Q: The target is a bacterial carboxymuconolactone decarboxylase-like domain-containing protein.

Target sequence: MARVSDVDISKVPDDVRPIYERYARDYGPFLNQVKVFAHRPPALKHIMGLLLELYDEAILPKRYLEIALVTVSTINRCEYCIAHHAPRAVQHGLPEAAVLDILGKVPEGFDEVDLLVRDYAVQVTNDFNRMRDGVFVELKKHFTEEQIVELTLRIALCGFFNRFNDALQIETEDGVEQLLK

Starting minibinder: SELKEKNGISFKVDTFEVNGKEVKAFVFKRKNKYLVVPSYLTEDDKFVYLSFWLKEVDEEELRKLAEKVVKEN

Backbone model:
Amino acid sequence: MARVSDVDISKVPDDVRPIYERYARDYGPFLNQVKVFAHRPPALKHIMGLLLELYDEAILPKRYLEIALVTVSTINRCEYCIAHHAPRAVQHGLPEAAVLDILGKVPEGFDEVDLLVRDYAVQVTNDFNRMRDGVFVELKKHFTEEQIVELTLRIALCGFFNRFNDALQIETEDGVEQLLK
Amino acid sequence: SELKEKNGISFKVDTFEVNGKEVKAFVFKRKNKYLVVPSYLTEDDKFVYLSFWLKEVDEEELRKLAEKVVKEN
Repeated sequence: MARVSDVDISKVPDDVRPIYERYARDYGPFLNQVKVFAHRPPALKHIMGLLLELYDEAILPKRYLEIALVTVSTINRCEYCIAHHAPRAVQHGLPEAAVLDILGKVPEGFDEVDLLVRDYAVQVTNDFNRMRDGVFVELKKHFTEEQIVELTLRIALCGFFNRFNDALQIETEDGVEQLLK
Repeated sequence: SELKEKNGISFKVDTFEVNGKEVKAFVFKRKNKYLVVPSYLTEDDKFVYLSFWLKEVDEEELRKLAEKVVKEN
């Protein structure tokens, strides 16, 4: 049971309501997260608006994004976040065994770039103030600087959402309620 | 298929064909309940899914939820 109430869409200010609606639609049913974020319209506007814009530009291959998001969410044990990211990862081509074993030595079907992304997500999450130069030499062989910045941003934001969602005990959506309205 | 556990996560995936779409139903074990997440990709590569809380899971219930996610989209 969440620590704070849900904000109904009818109470969302008009200037940010399109962001609420689109984030709930285009980012899958993160509806319970959006209802809580709507307590603070500036956060809804700028944080959710940022994610929608990054989603539209899509400069990171979905495979690597999903590897990173499942990795961070698993480290932080965010059940809400895992419920949203793990199915997306499998639908975008990761074997289910690899998602289950995301923190393993070599998850099923991972090549060297997959491992690089996974290990980077671990390091940024757990050891961000001791990053070594060699990591970035390897990243630059496969990613542009623009992609490295966005990958790093998405890893950090995932940790932000993991902490936010779990600290407030946001529960995974119940499709029975959504289908009934 | 069979629930597997690693890194504190326990899930399985069952696959169903519904109206020409391949629906993957994730089943997470969450204490005394199951969280079921049926999902599919549209022709234009949009990810569609819902989540459902169940006390018990069997193949017929999973197929029913897979049908619901397609029906609603």

A: Every structure and binding effect here is computed, not measured.

Q: The first mutant is G8V+E72D. Binder loop residue G8 has no steady contact, and helical E72 rests on target L179. What happens?

A: The pair is predicted to be harmless, and the starting design stays. V8 reaches target T74, but D72 sits near the like charge of target E177, and binder K6 loses its salt bridge to target D101. Gains and losses may cancel.

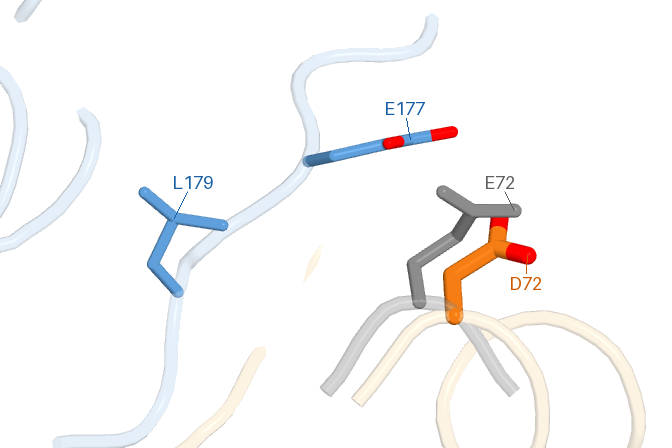
Binder edit E72D beside target E177 and L179, with the old side chain gray, the new one orange and target residues blue. Each close-up shows one of several predicted models, with close polar atoms joined by dashes; the discussion ignores those that don't recur across predictions.

Q: What about E5K+S39K? Binder E5, on strand 1, has no lasting contact; S39, on strand 4, hydrogen-bonds to target Q91 through backbone and side chain.

A: Computed binding goes down sharply. K5 finds no partner, and K39 leans on Q91 without either bond. A long lysine probably cannot replace serine's close polar fit.

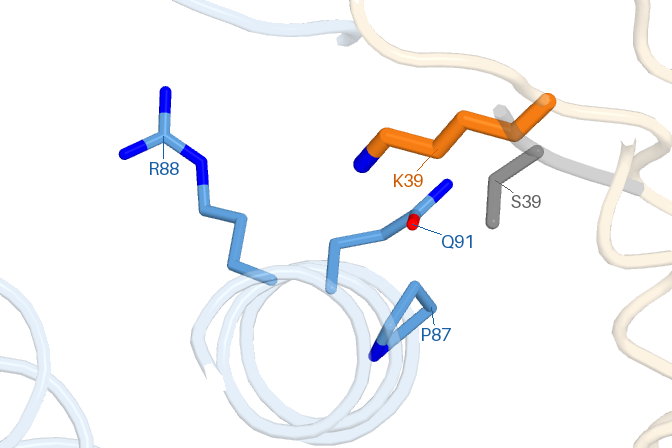
S39K with target P87, R88 and Q91.

Q: And K6Y+S51G? Binder K6, on strand 1, touches target L100 and pairs with D101. S51, on strand 5, hydrogen-bonds to the target backbone at E173 and G175.

A: This mutant is inferior by the score. Y6 keeps the packing without the salt bridge, while G51, lacking a hydroxyl, keeps only the backbone bond to G175. Either loss could matter.

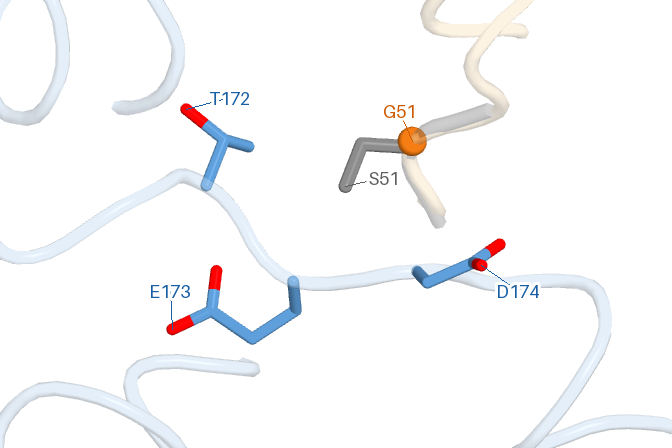
S51G with target T172, E173 and D174.

Q: Next is E5D+Y49F. Binder E5 has no steady partner; Y49, on strand 5, lies against target G28, P29 and H84, hydrogen-bonding to H84.

A: Computed binding is essentially unchanged, and the edits are not kept. D5 stays free, and F49 still packs on P29 and H84, suggesting the ring matters more than the hydroxyl.

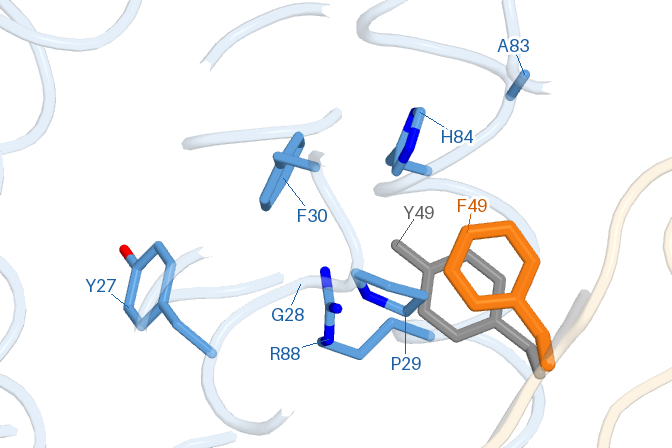
Y49F with target G28, P29, H84 and their neighbors.

Q: How does K24M+Y40E fare? Binder K24, on strand 3, lies against target V90 and Q91, while Y40, on strand 4, grazes Q91.

A: It underperforms badly in silico. No reliable bound arrangement emerges, so contacts cannot explain the result.

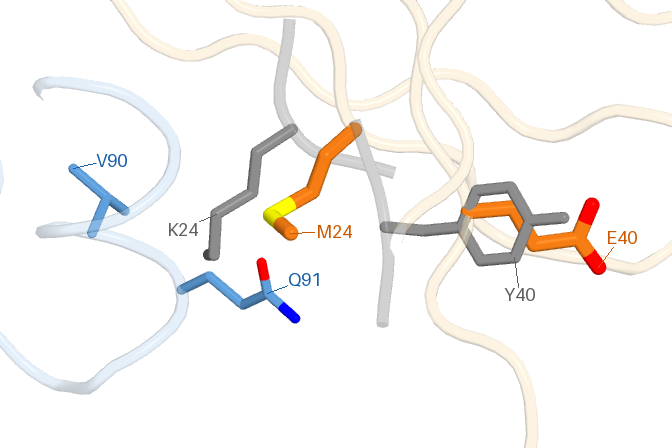
K24M+Y40E with target V90 and Q91.

Q: What of F28I+F47V? Binder F28, on strand 3, covers target A83 and P87; F47, on strand 5, covers P87, R88 and Q91.

A: Computed binding goes up, making this the best design so far. I28 touches A83, V47 meets R88, Q91 and H92, and binder K46 reaches target Y55. Smaller, branched side chains may let the sheet settle against the target helix, though neither edit is isolated.

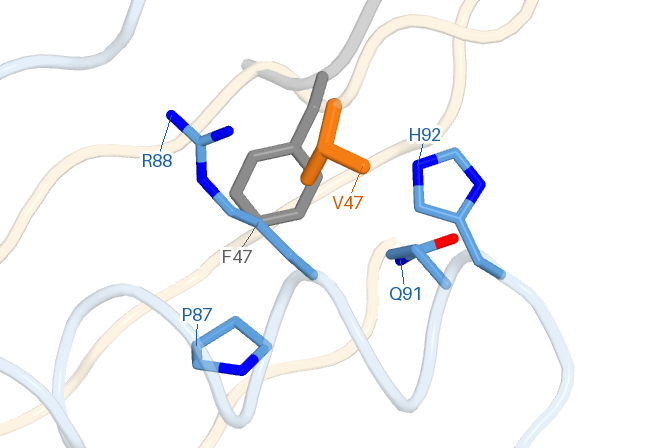
F47V with target P87, R88, Q91 and H92.

Q: On that design, what does V13I+K24E do? Binder V13, on strand 2, touches target E96, and K24 touches V90.

A: It is predicted to be harmful. I13 adds V90, and E24 still touches it, but binder K46 loses target Y55. Reversing the charge may be unfavorable on a target face that carries acidic E96.

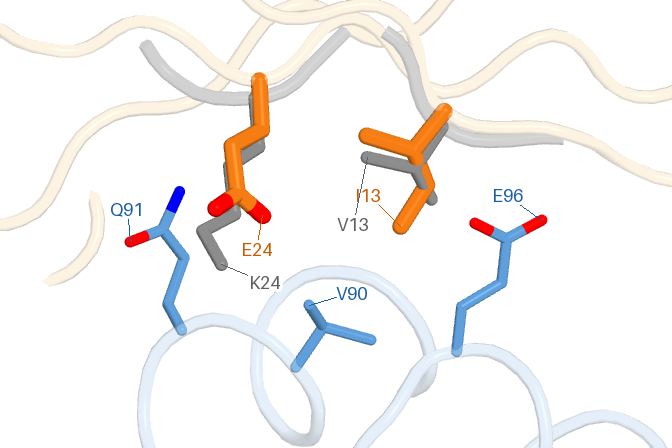
V13I+K24E with target V90, Q91 and E96.

Q: And F26M+N32D? Binder F26, on strand 3, sits on target A86, P87 and V90; loop residue N32 has no regular contact.

A: The mutant is superior by the score and becomes the best design so far. M26 packs on A86 and P87, while D32 stays free. Binder V13 and K24 gain hydrogen bonds to target E96 and V90, respectively, perhaps because flexible methionine lets the strands adjust.

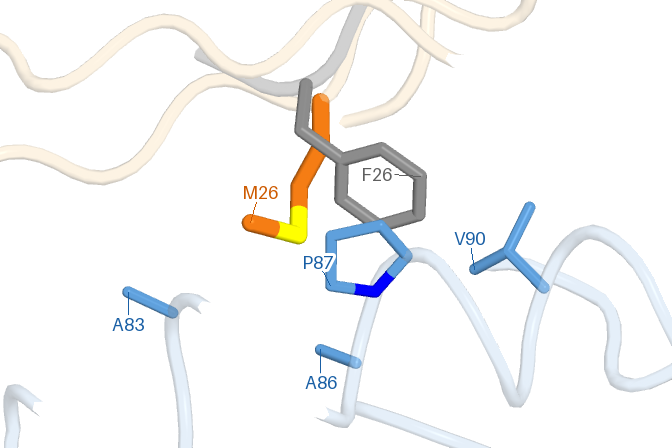
F26M with target A83, A86, P87 and V90.

Q: Now R30Y+K68P. Binder R30, on strand 3, forms a salt bridge with target E79, and helical K68 touches target L179.

A: Computed binding drops steeply. Y30 touches E79 without the charge pairing, and P68 loses its contact. Proline may also disrupt the binder's helix.

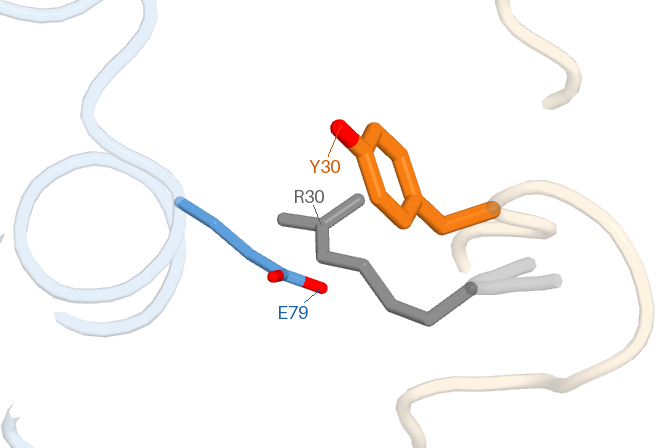
R30Y with target E79.

Q: What about E2Q+E5H? Binder E2, in the opening loop, has no steady contact, and E5 only brushes target L100.

A: The mutant is about level by the score and is not carried forward. Neither new residue engages the target, which probably explains the tolerance.

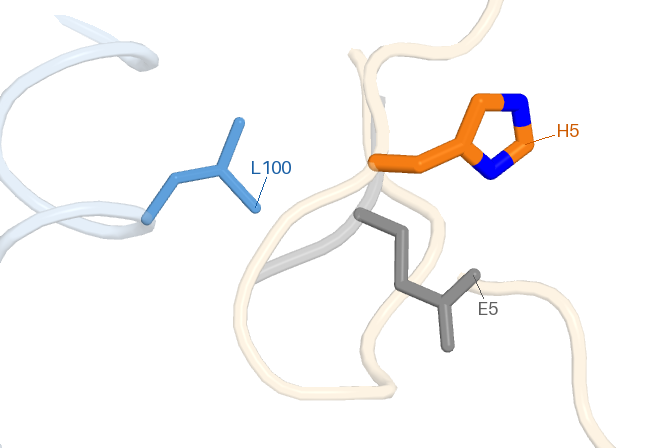
E5H with target L100.

Q: How about S39L+Y49E? Binder S39 bonds to target Q91. Y49 packs on target G28, P29, H84 and R88, hydrogen-bonding to the last two.

A: The pair is predicted to be very harmful, and the binder has no dependable placement. Removing both the serine hydroxyl and the aromatic ring plausibly costs two anchors.

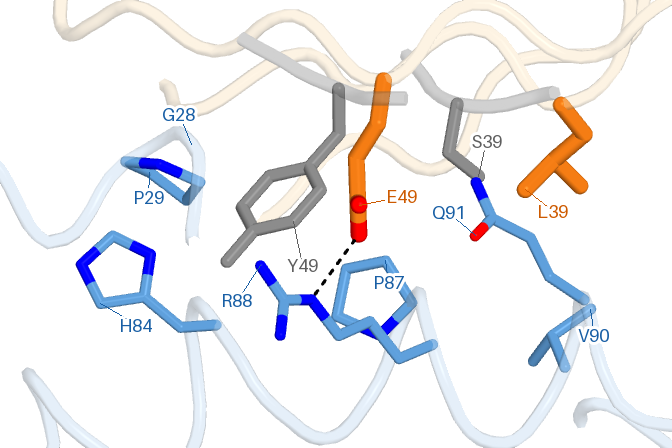
S39L+Y49E with target P29, H84, R88, Q91 and their neighbors.

Q: And R30H+Y49W, replacing the binder's salt bridge partner for target E79 and its ring against P29 and H84?

A: This is far inferior by the score. The binder shifts: H30 touches target E79 and T172 without a salt bridge, and W49 leaves the tyrosine's site for target Q91. Tryptophan may be too large where phenylalanine fits.

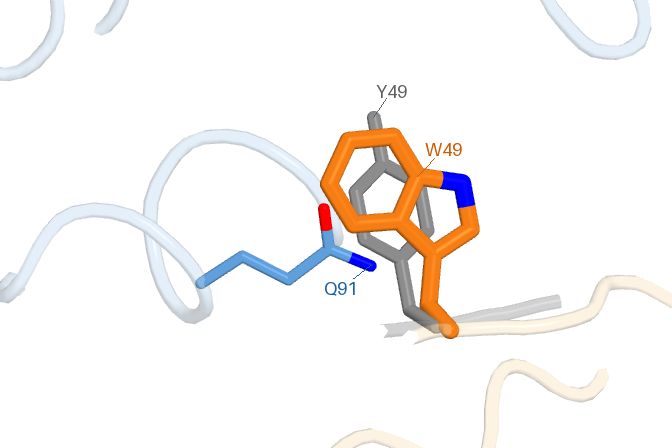
Y49W with target Q91, the old binder laid onto the new pose.

Q: What does E5N+L41V do? Binder E5 grazes target L100, and L41, on strand 4, lightly touches target Q91 and H92.

A: It underperforms heavily in silico. N5 packs on L100 and V41 on Q91, while binder V13 and K24 each lose a contact with target V90. These small changes do not readily explain so large a drop.

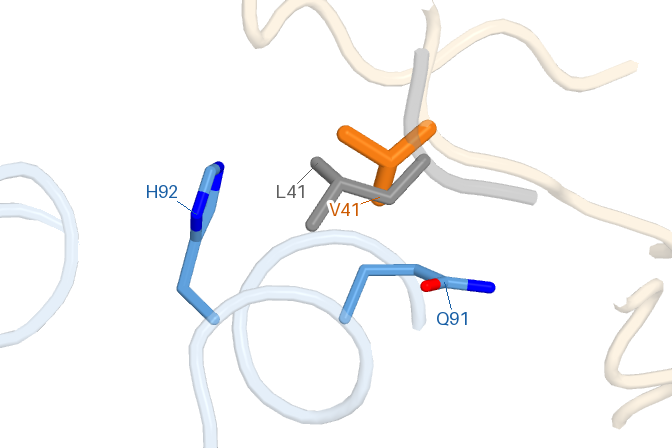
L41V with target Q91 and H92.

Q: Next is S1G+S51Y. The binder's terminal S1 skims target E96, and S51 bonds to the backbone of target E173 and G175.

A: Computed binding goes down a long way. G1 has no steady contact. Y51 reaches target P29, A83, H84 and T172, but the hydrogen bond from position 51 to E173 disappears, as does binder W53's to T172. Despite the added contacts, the ring may distort the fit along this target loop.

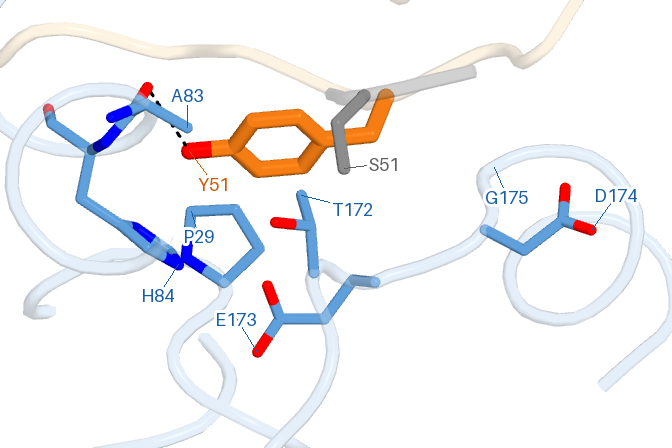
S51Y with target P29, A83, H84 and T172 through G175.

Q: And F11M+L50I? Binder F11, on strand 2, packs on target E96 and V99; L50, on strand 5, touches target L179.

A: It outperforms in silico and becomes the best design so far. M11 adds target L100, I50 lies against G175, and binder N7 gains contacts with target T74, L100 and L103. Methionine may follow this largely nonpolar surface better, although I50 could share the credit.

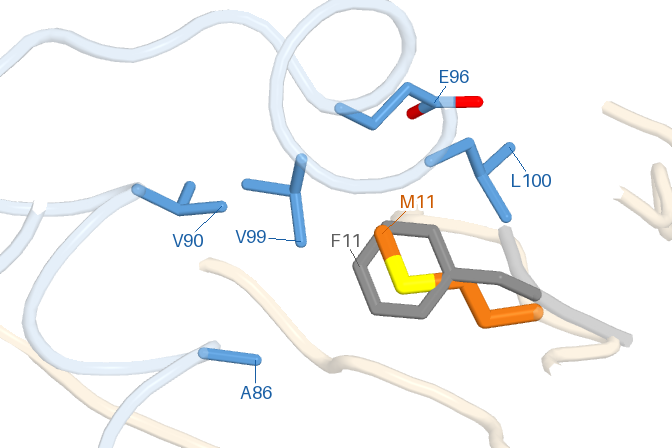
F11M with target E96, V99, L100 and their neighbors.

Q: What about M26L+L41S? Binder M26 now covers target A86, P87 and V90, while L41 brushes Q91 and H92.

A: The predicted effect is strongly harmful. L26 misses V90, and although S41 hydrogen-bonds to Q91, binder K24 loses its packing there. Both mutants that shrink L41 fare poorly, so it may support the interface indirectly.

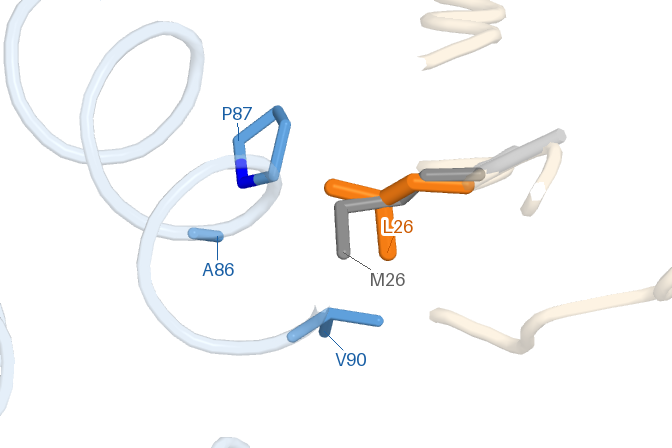
M26L with target A86, P87 and V90.

Q: Which design is best overall?

A: The one carrying F11M+F26M+F28I+N32D+F47V+L50I, which is far superior to the start by the score and has a confidently modelled interface.

Final sequence: SELKEKNGISMKVDTFEVNGKEVKAMVIKRKDKYLVVPSYLTEDDKVVYISFWLKEVDEEELRKLAEKVVKEN

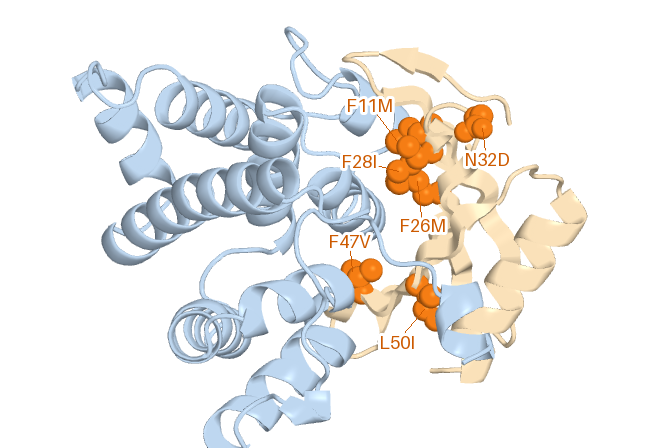
The final complex, with the target pale blue, the binder pale orange and side chains that differ from the start as orange spheres.

Q: What does this target want from a binder?

A: The predictions favor a sheet with moderately sized nonpolar side chains against the target's helices: methionine at binder 11 for target V99 and L100, methionine at 26 for A86, P87 and V90, and valine at 47 for R88, Q91 and H92. Binder 49 suits tyrosine or phenylalanine against target P29 and H84.

They also favor keeping binder S39 for target Q91, S51 and W53 for the target backbone from T172 to G175, R30 for target E79 and K24 beside target V90. Binder K6 pairs with target D101, though that bridge can be lost without a net predicted cost.

Edits come in pairs, so individual blame is uncertain. Still, the predictions argue against bulk at binder 39 or 51, tryptophan or glutamate at 49, losing the positive charge at 24 or 30, and shrinking L41, even when new contacts appear.